# Interface mutations in a minibinder against a Tle cognate immunity protein

The target is a Tle cognate immunity protein 4 C-terminal domain-containing protein from Enterobacterales, possibly a single domain of it. Its binding site spans several strands and the neighbouring helices and loops.

Target sequence: MNKIPRSWLIPLAMILLASGFYIHNYVTFVHTPPALKDKEKHMVDTLFATTQTQCVGRYIFEVPASFENTLTDRAEINEVTISSRRLYPPVFAQRIRLREQELQNKNTVRAIDRPFLKQVYRLSENAVIFDRNQNESVGGVLRFLEGHLYVNGVAFILTQEILDYSDPRFAKERAFYLRDEAGRPAWMANTKPHKLAELRDLMSRLSGRKNNEVPTQPGTCISEGFIRDGNGQPKENITFIYPLNPVFSFTVWSNNALKESSSMMERSHEIQSYLTGVKARTLRKGKTQIAGFDTSEWLNTAPSEQYPDNPSAQLLFTAVANEKTADFRHPNLDLTLSNHALPPPSYSDAELVEIWDRITRSFRLRSNAF

Starting design, a helical minibinder of 71 residues: MRDRDDREELYEAFLRFLRAFNRARNPEEARRKLEEFLEEMSEFAGGRDRDDERDMRRFAILFYLLFRRRR

Predicted complex (target, then binder):
């Protein structure tokens, strides 16, 4: 004969009441969609019948094949801004000739800042760097290294800011700069040798690709491109936006160098106050695993001014990882799905959550990414 | 047709904001990009676009609160 001692009845009851209170409050304030109906599951299965693999940074994920490529996005690698455009080879050569002529012919507001084009570095038939002023009005010590590279059908523009006080004409300005902020070391007055070497190295490791080609080497994916790893651990800030289906904007943001001072969940009181004010409904809020990371997820819908009677007129689904702890192998990762200014999608809340889950749960580290 | 063109302009303005916000180097720059976007949206607030402007403002504020960046 086995009995629970009376001394345990009060602790056990308190545990049951706390569990019941928690479950009640969770259900009351969260509008989890019902399980997918057969028709809804069929709709989503049809959308995902054919998928394509995408690569962003060090990660791959699956999207429906009907989703189109991103807009032209810029990536930032160690403060080098990189943009890409797929071009026919003769178009590239002509663009470089015209760009050089344009830069050679540019004037400056102050004569002391001339020439606008300081130097040309011809690395190959398909690679050139222009050392140029930022514009006609900015002083000639603060400049851009403007790299152009053509590889595998893709034209890249790489832009890196430099500061160069080495010309004796700027000796007074150099002295003032070095005295400022309690003094600066002398190397800070000329960053060009360093940054030029870094830019040349980066350009030597950058190749063109289609966005659905998954590289097999250590390195990072950017729009239309791939950068093989070199020596060191570059700062990578990469955004992909999928806007070609006007029903959705799906965004991937990856930054391995940005540490936030607070997490989304640490700010949840402030966020919830705003959500309540706009009559939002939370479809899911909590922790999950995406790409092997502990991830915070918060999926919301709300009515809009245009559709005040539709509680799902606007959606913002978000998942974030490594917000405060980002490093080279564990980027601050941010995934969003939104229809903001577009008409509400024709999918139900349950279908939208399923679409979100299939895309986000497909995230994984690319093979040989490091 | 005109409504479609205006809506496309709002969407492109939002994409510019999103890119600028994600590239911001510190919290002050990120907040400044939000403020610039909200100011740009107020310039679209002629007649037919008032509801669109308000919806864009609400989204951008929520986006900033969810993804307050940089330190």

The structures and binding effects described here, however plausible, are computed rather than measured. Each mutant alters the working design, the best binder up to that point.

## p.Asn22Phe

The p.Asn22Phe mutant is predicted to be neutral for binding and is not kept. In helix 1, Asn22 makes backbone hydrogen bonds with target Asn237 and Trp253. The mutant cannot be placed reliably, so the phenylalanine's contacts are unknown.

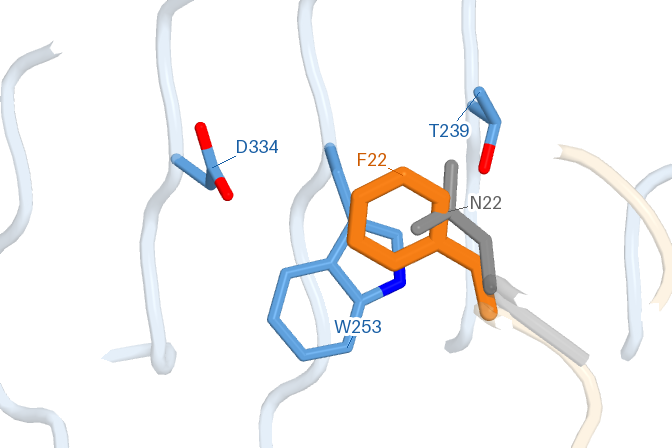
Mutation p.Asn22Phe, old side chain gray and new orange, with target Thr239, Trp253 and Asp334 in blue. In every panel, a dashed line is a polar contact in that particular model; the text follows the consensus of the predictions, so the two can differ.

## p.Arg69Lys

With p.Arg69Lys, the modelled hold is neither tighter nor looser. Arg69, in the C-terminal loop, has no consistent partner, whereas lysine rests against target Trp253 and Leu258. These contacts bring no evident benefit, and arginine stays.

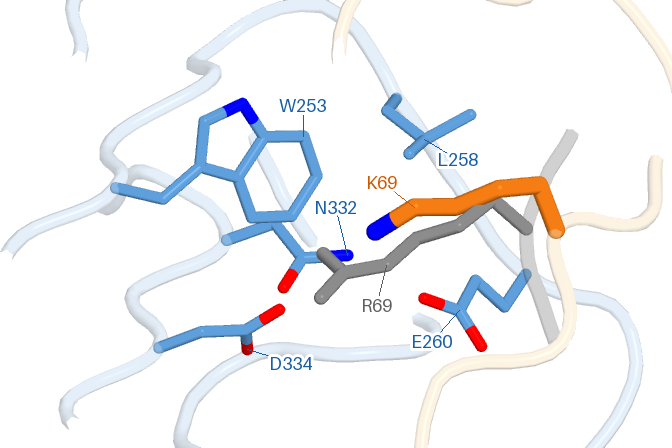
Mutation p.Arg69Lys with target Trp253, Leu258 and Glu260.

## p.Asn22Tyr

Due to p.Asn22Tyr, the predicted interaction is greatly reinforced. Tyrosine keeps the backbone bond with target Asn237, lies against Thr239, Thr251 and Trp253, and hydrogen-bonds to Asp334. Since phenylalanine gives no gain, the hydroxyl probably suits the ring to this partly polar surface. This mutant becomes the working design.

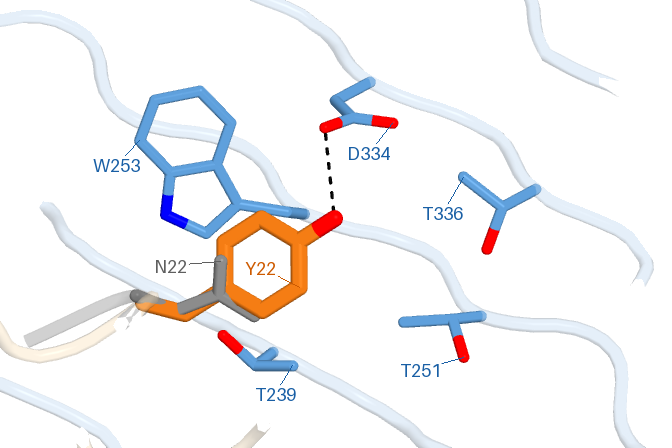
Mutation p.Asn22Tyr with target Thr239, Thr251, Trp253 and Asp334.

## p.Tyr11Phe + p.Tyr22Asp + p.Phe59Tyr + p.Phe63Met

For these four mutations, predicted binding is far lower, and they are discarded. Beforehand, binder Tyr11 and Phe59 touch target His340, while Phe59 and Phe63 meet target Leu316. No dependable pose emerges afterwards. Replacing the Tyr22 ring with a carboxylate near target Asp334 is a plausible cause, but it is not isolated.

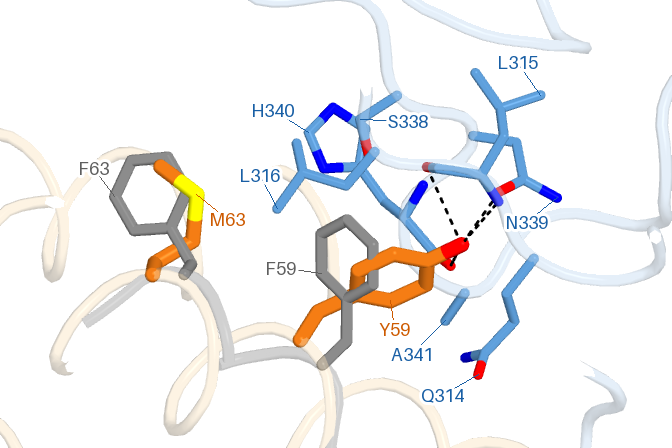
Mutations p.Phe59Tyr + p.Phe63Met with target Leu316, Ser338 and His340.

## p.Arg19His

The p.Arg19His mutation is computed to stabilize binding and is carried forward. In helix 1, arginine contacts target Asp73; histidine keeps that contact and adds Ile241. The compact ring may fit this hydrophobic strand residue better than a long, charged chain.

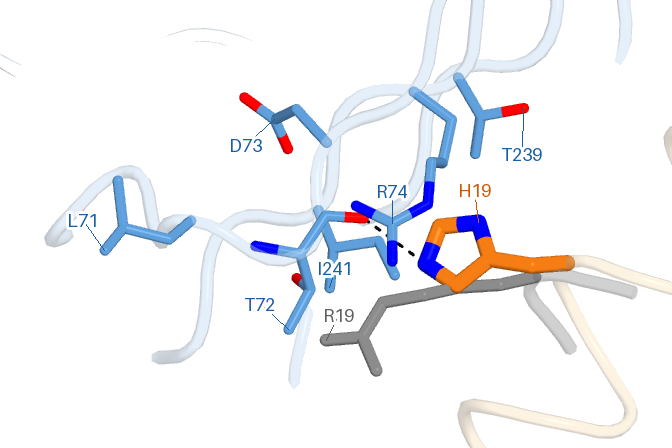
Mutation p.Arg19His with target Asp73 and Ile241.

## p.Leu15Ile + p.Phe67His + p.Arg69Asp

This combination tightens the predicted hold and joins the working design. Ile15, like leucine, meets target Ile241. At the end of helix 3, His67 gives up phenylalanine's contact with target Val320 but hydrogen-bonds to Asp334 and Thr336, while binder Tyr22 loses its bond to Asp334.

Asp69 exchanges a salt bridge with target Glu260 for hydrogen bonds to Ser261 and Ser262. The new bonds may outweigh the repulsion from Glu260, although no single mutation can be credited.

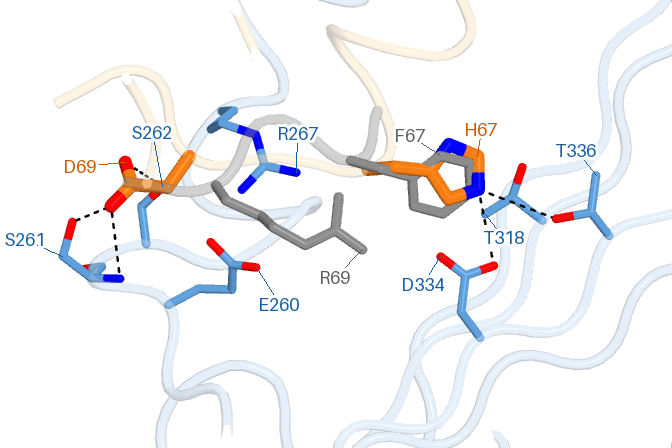
Mutations p.Phe67His + p.Arg69Asp with target Glu260, Ser261, Ser262, Asp334 and Thr336.

## p.Ile15Ser + p.Ala24Gln + p.Ile61Thr

These mutations severely undermine the modelled interaction and are dropped. Ser15 only grazes target Ile241, where isoleucine packs. Gln24, in a loop, has no stable partner, and Thr61 preserves the contact with target Tyr274. Lost hydrophobic packing at position 15 may contribute.

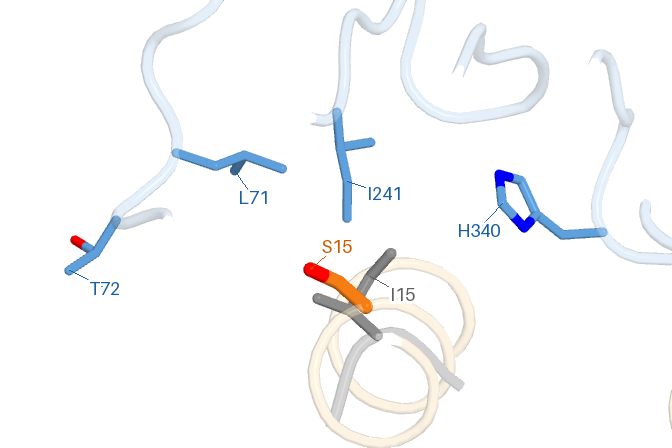
Mutation p.Ile15Ser with target Leu71 and Ile241.

## p.Tyr22Lys + p.Arg25Glu + p.Arg68His + p.Asp69Pro

For this set, expected binding is much lower, so the working design stands. Lys22 gains a salt bridge with target Asp334 but loses tyrosine's contact with Thr239. His68 lacks arginine's salt bridge to target Glu260, Pro69 loses the bonds to both target serines, and position 25 stays peripheral. The new ion pair apparently cannot offset these losses.

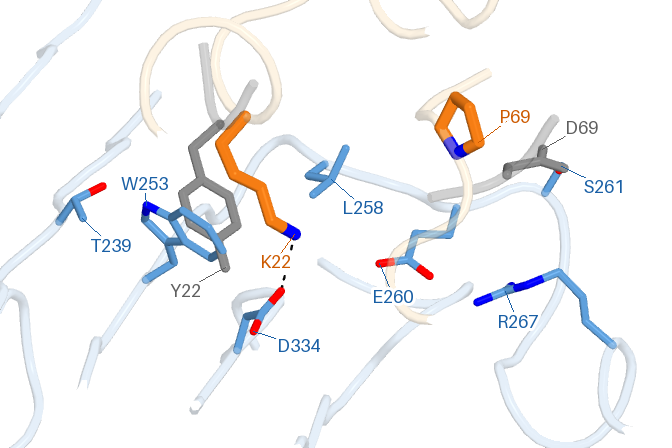
Mutations p.Tyr22Lys + p.Asp69Pro with target Trp253, Ser261 and Asp334.

## p.Arg23Glu + p.Asp51Gln + p.Arg58Glu + p.Leu66Lys

This mutant is predicted to be neutral for binding and is not adopted. Glu23 pairs with target Arg74 but sits near Glu76. Gln51 removes a like charge beside target Glu305, while Glu58 forfeits a salt bridge to it. Lys66 keeps leucine's hydrophobic contacts and hydrogen-bonds to target Asn300 and Thr318. Gains and costs may cancel.

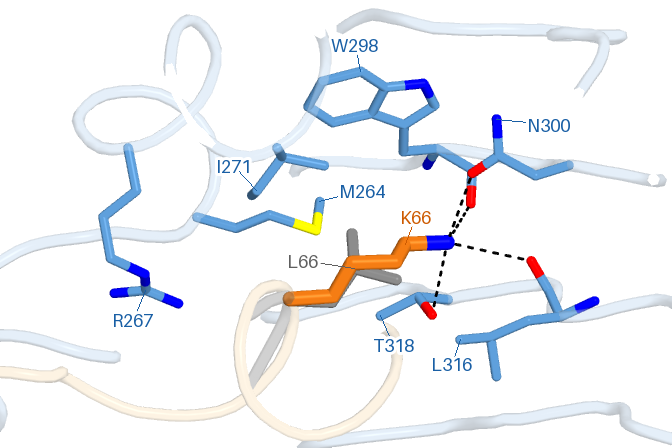
Mutation p.Leu66Lys with target Met264, Ile271, Trp298, Asn300 and Thr318.

## p.Ile15Gly + p.Asp51Phe + p.Leu62Trp

With these mutations, the computed hold is looser, and none is kept. In helix 3, Trp62 retains leucine's contacts and reaches further, to target Asn300 and Gln314 among others. However, Gly15 largely releases target Ile241, and Phe51 leaves target Glu305. Glycine may also weaken helix 1, and tryptophan may crowd its site.

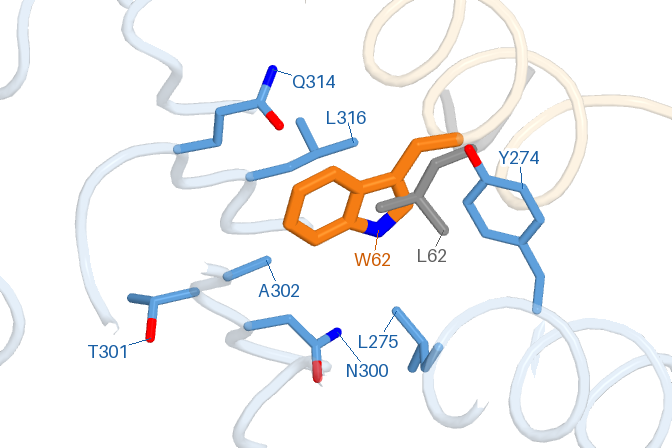
Mutation p.Leu62Trp with target Tyr274, Leu275, Asn300 and Leu316.

## p.Tyr11Glu + p.Phe14Tyr + p.Arg25Lys + p.Asp51Lys

Due to these four mutations, the predicted interaction is reinforced, and all are carried forward. Glu11 trades a contact with target Leu342 for a hydrogen bond to His340, against which binder position 14 still packs. Lys51 stays beside target Glu305 without aspartate's like charge, and Lys25 remains marginal. Better polar matching at positions 11 and 51 is a possible explanation.

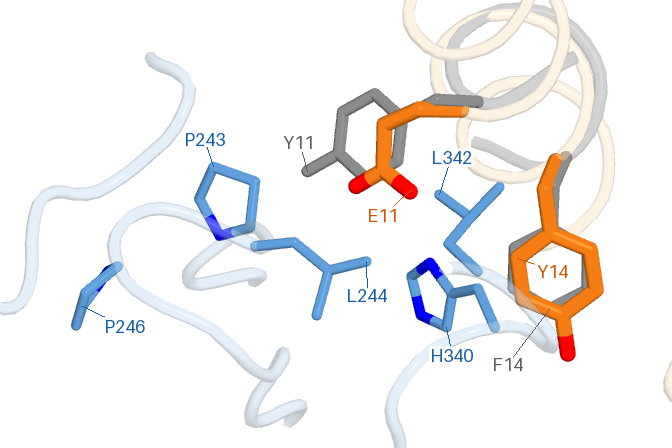
Mutations p.Tyr11Glu + p.Phe14Tyr with target His340 and Leu342.

## p.Leu18Ala + p.Leu62Tyr + p.Arg70Tyr

For this combination, modelled binding is lower, and it is set aside. Ala18 loses leucine's contact with target Ile241, and Tyr70 loses arginine's with target Arg267. Tyr62 adds hydrogen bonds to target Thr318 and the Leu316 backbone, which seemingly do not compensate.

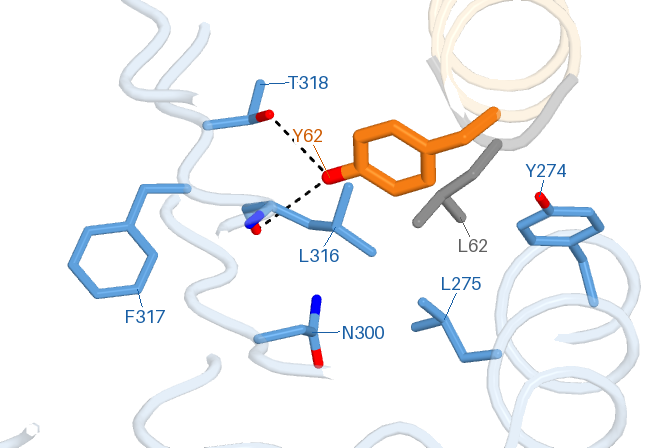
Mutation p.Leu62Tyr with target Tyr274, Leu316 and Thr318.

## p.Arg58Lys

The p.Arg58Lys mutation is computed to be neutral for binding, so arginine remains. In helix 3, lysine swaps packing against target Val278 for a salt bridge with Glu305, apparently an even exchange.

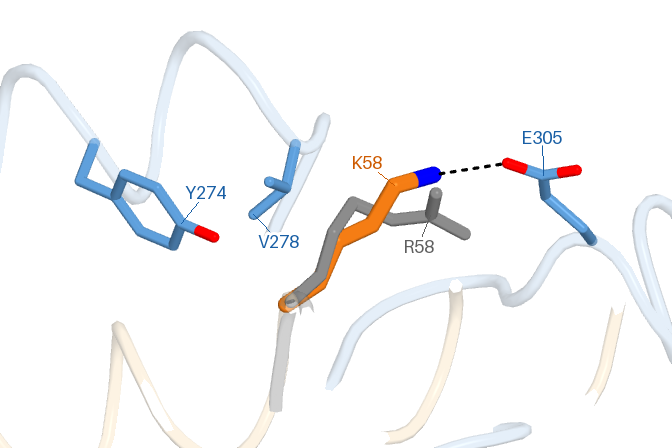
Mutation p.Arg58Lys with target Tyr274, Val278 and Glu305.

## p.Met41Leu

With p.Met41Leu, the predicted hold is neither tighter nor looser, and methionine stays. Neither side chain at this helix 2 position consistently reaches the target, which probably explains the result.

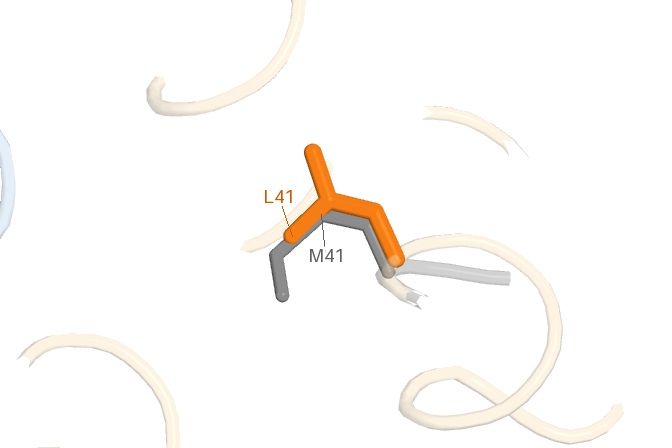
Mutation p.Met41Leu, with no target residue near enough to draw.

## p.Tyr14Thr + p.Ile15Trp + p.Arg23Glu + p.Met56Thr

These mutations leave the modelled interaction essentially undisturbed and are not adopted. Thr14 still touches target His340, whereas Thr56 loses methionine's contact with it. Trp15 keeps target Ile241 and adds Leu71 and Thr72. Glu23 turns a like-charge pairing with target Arg74 into a salt bridge. Opposing effects may balance.

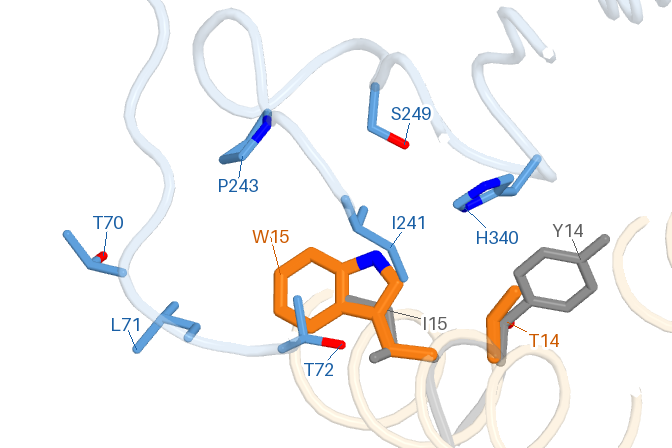
Mutations p.Tyr14Thr + p.Ile15Trp with target Leu71, Thr72, Ile241 and His340.

## Final design and target preferences

The best design carries p.Tyr11Glu + p.Phe14Tyr + p.Leu15Ile + p.Arg19His + p.Asn22Tyr + p.Arg25Lys + p.Asp51Lys + p.Phe67His + p.Arg69Asp. It is predicted to bind far better than the starting design, with a confidently modelled interface.

Final sequence: MRDRDDREELEEAYIRFLHAFYRAKNPEEARRKLEEFLEEMSEFAGGRDRKDERDMRRFAILFYLLHRDRR

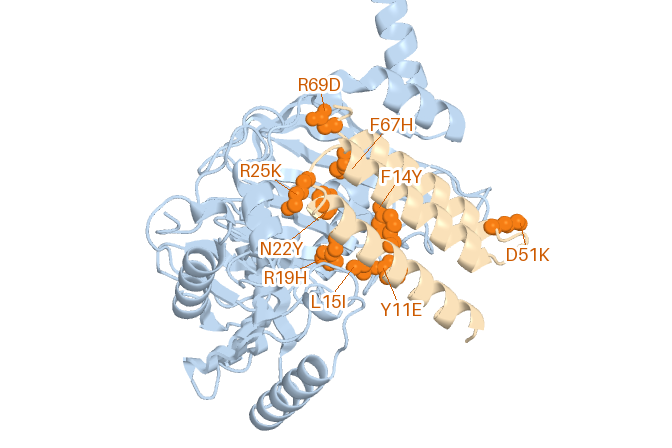
The final complex, target pale blue and binder pale orange, with side chains that differ from the start as orange spheres.

In helix 1, the predictions favor tyrosine at position 22, against target Thr239 and Trp253, and histidine at 19, against target Asp73 and Ile241. Only these gains are isolated by single mutations. Combined mutants suggest hydrophobic side chains at 15 and 18 to cover target Ile241, and a hydrogen-bonding partner for target His340 at 11.

In helix 3, the favored design keeps Phe59, Leu62, Phe63 and Leu66 around target Leu316. Polar residues flank this patch: Lys51 by target Glu305, His67 by target Asp334 and, in the following loop, Asp69 by target Ser261 and Ser262.

The predictions disfavor combinations that shrink position 15 or 18, put a charge at 22, or strip the polar contacts from 68 and 69. Both mutants with an aromatic residue at 62 also fare worse, though each loses packing elsewhere. Extra contacts or salt bridges alone do not ensure better predicted binding.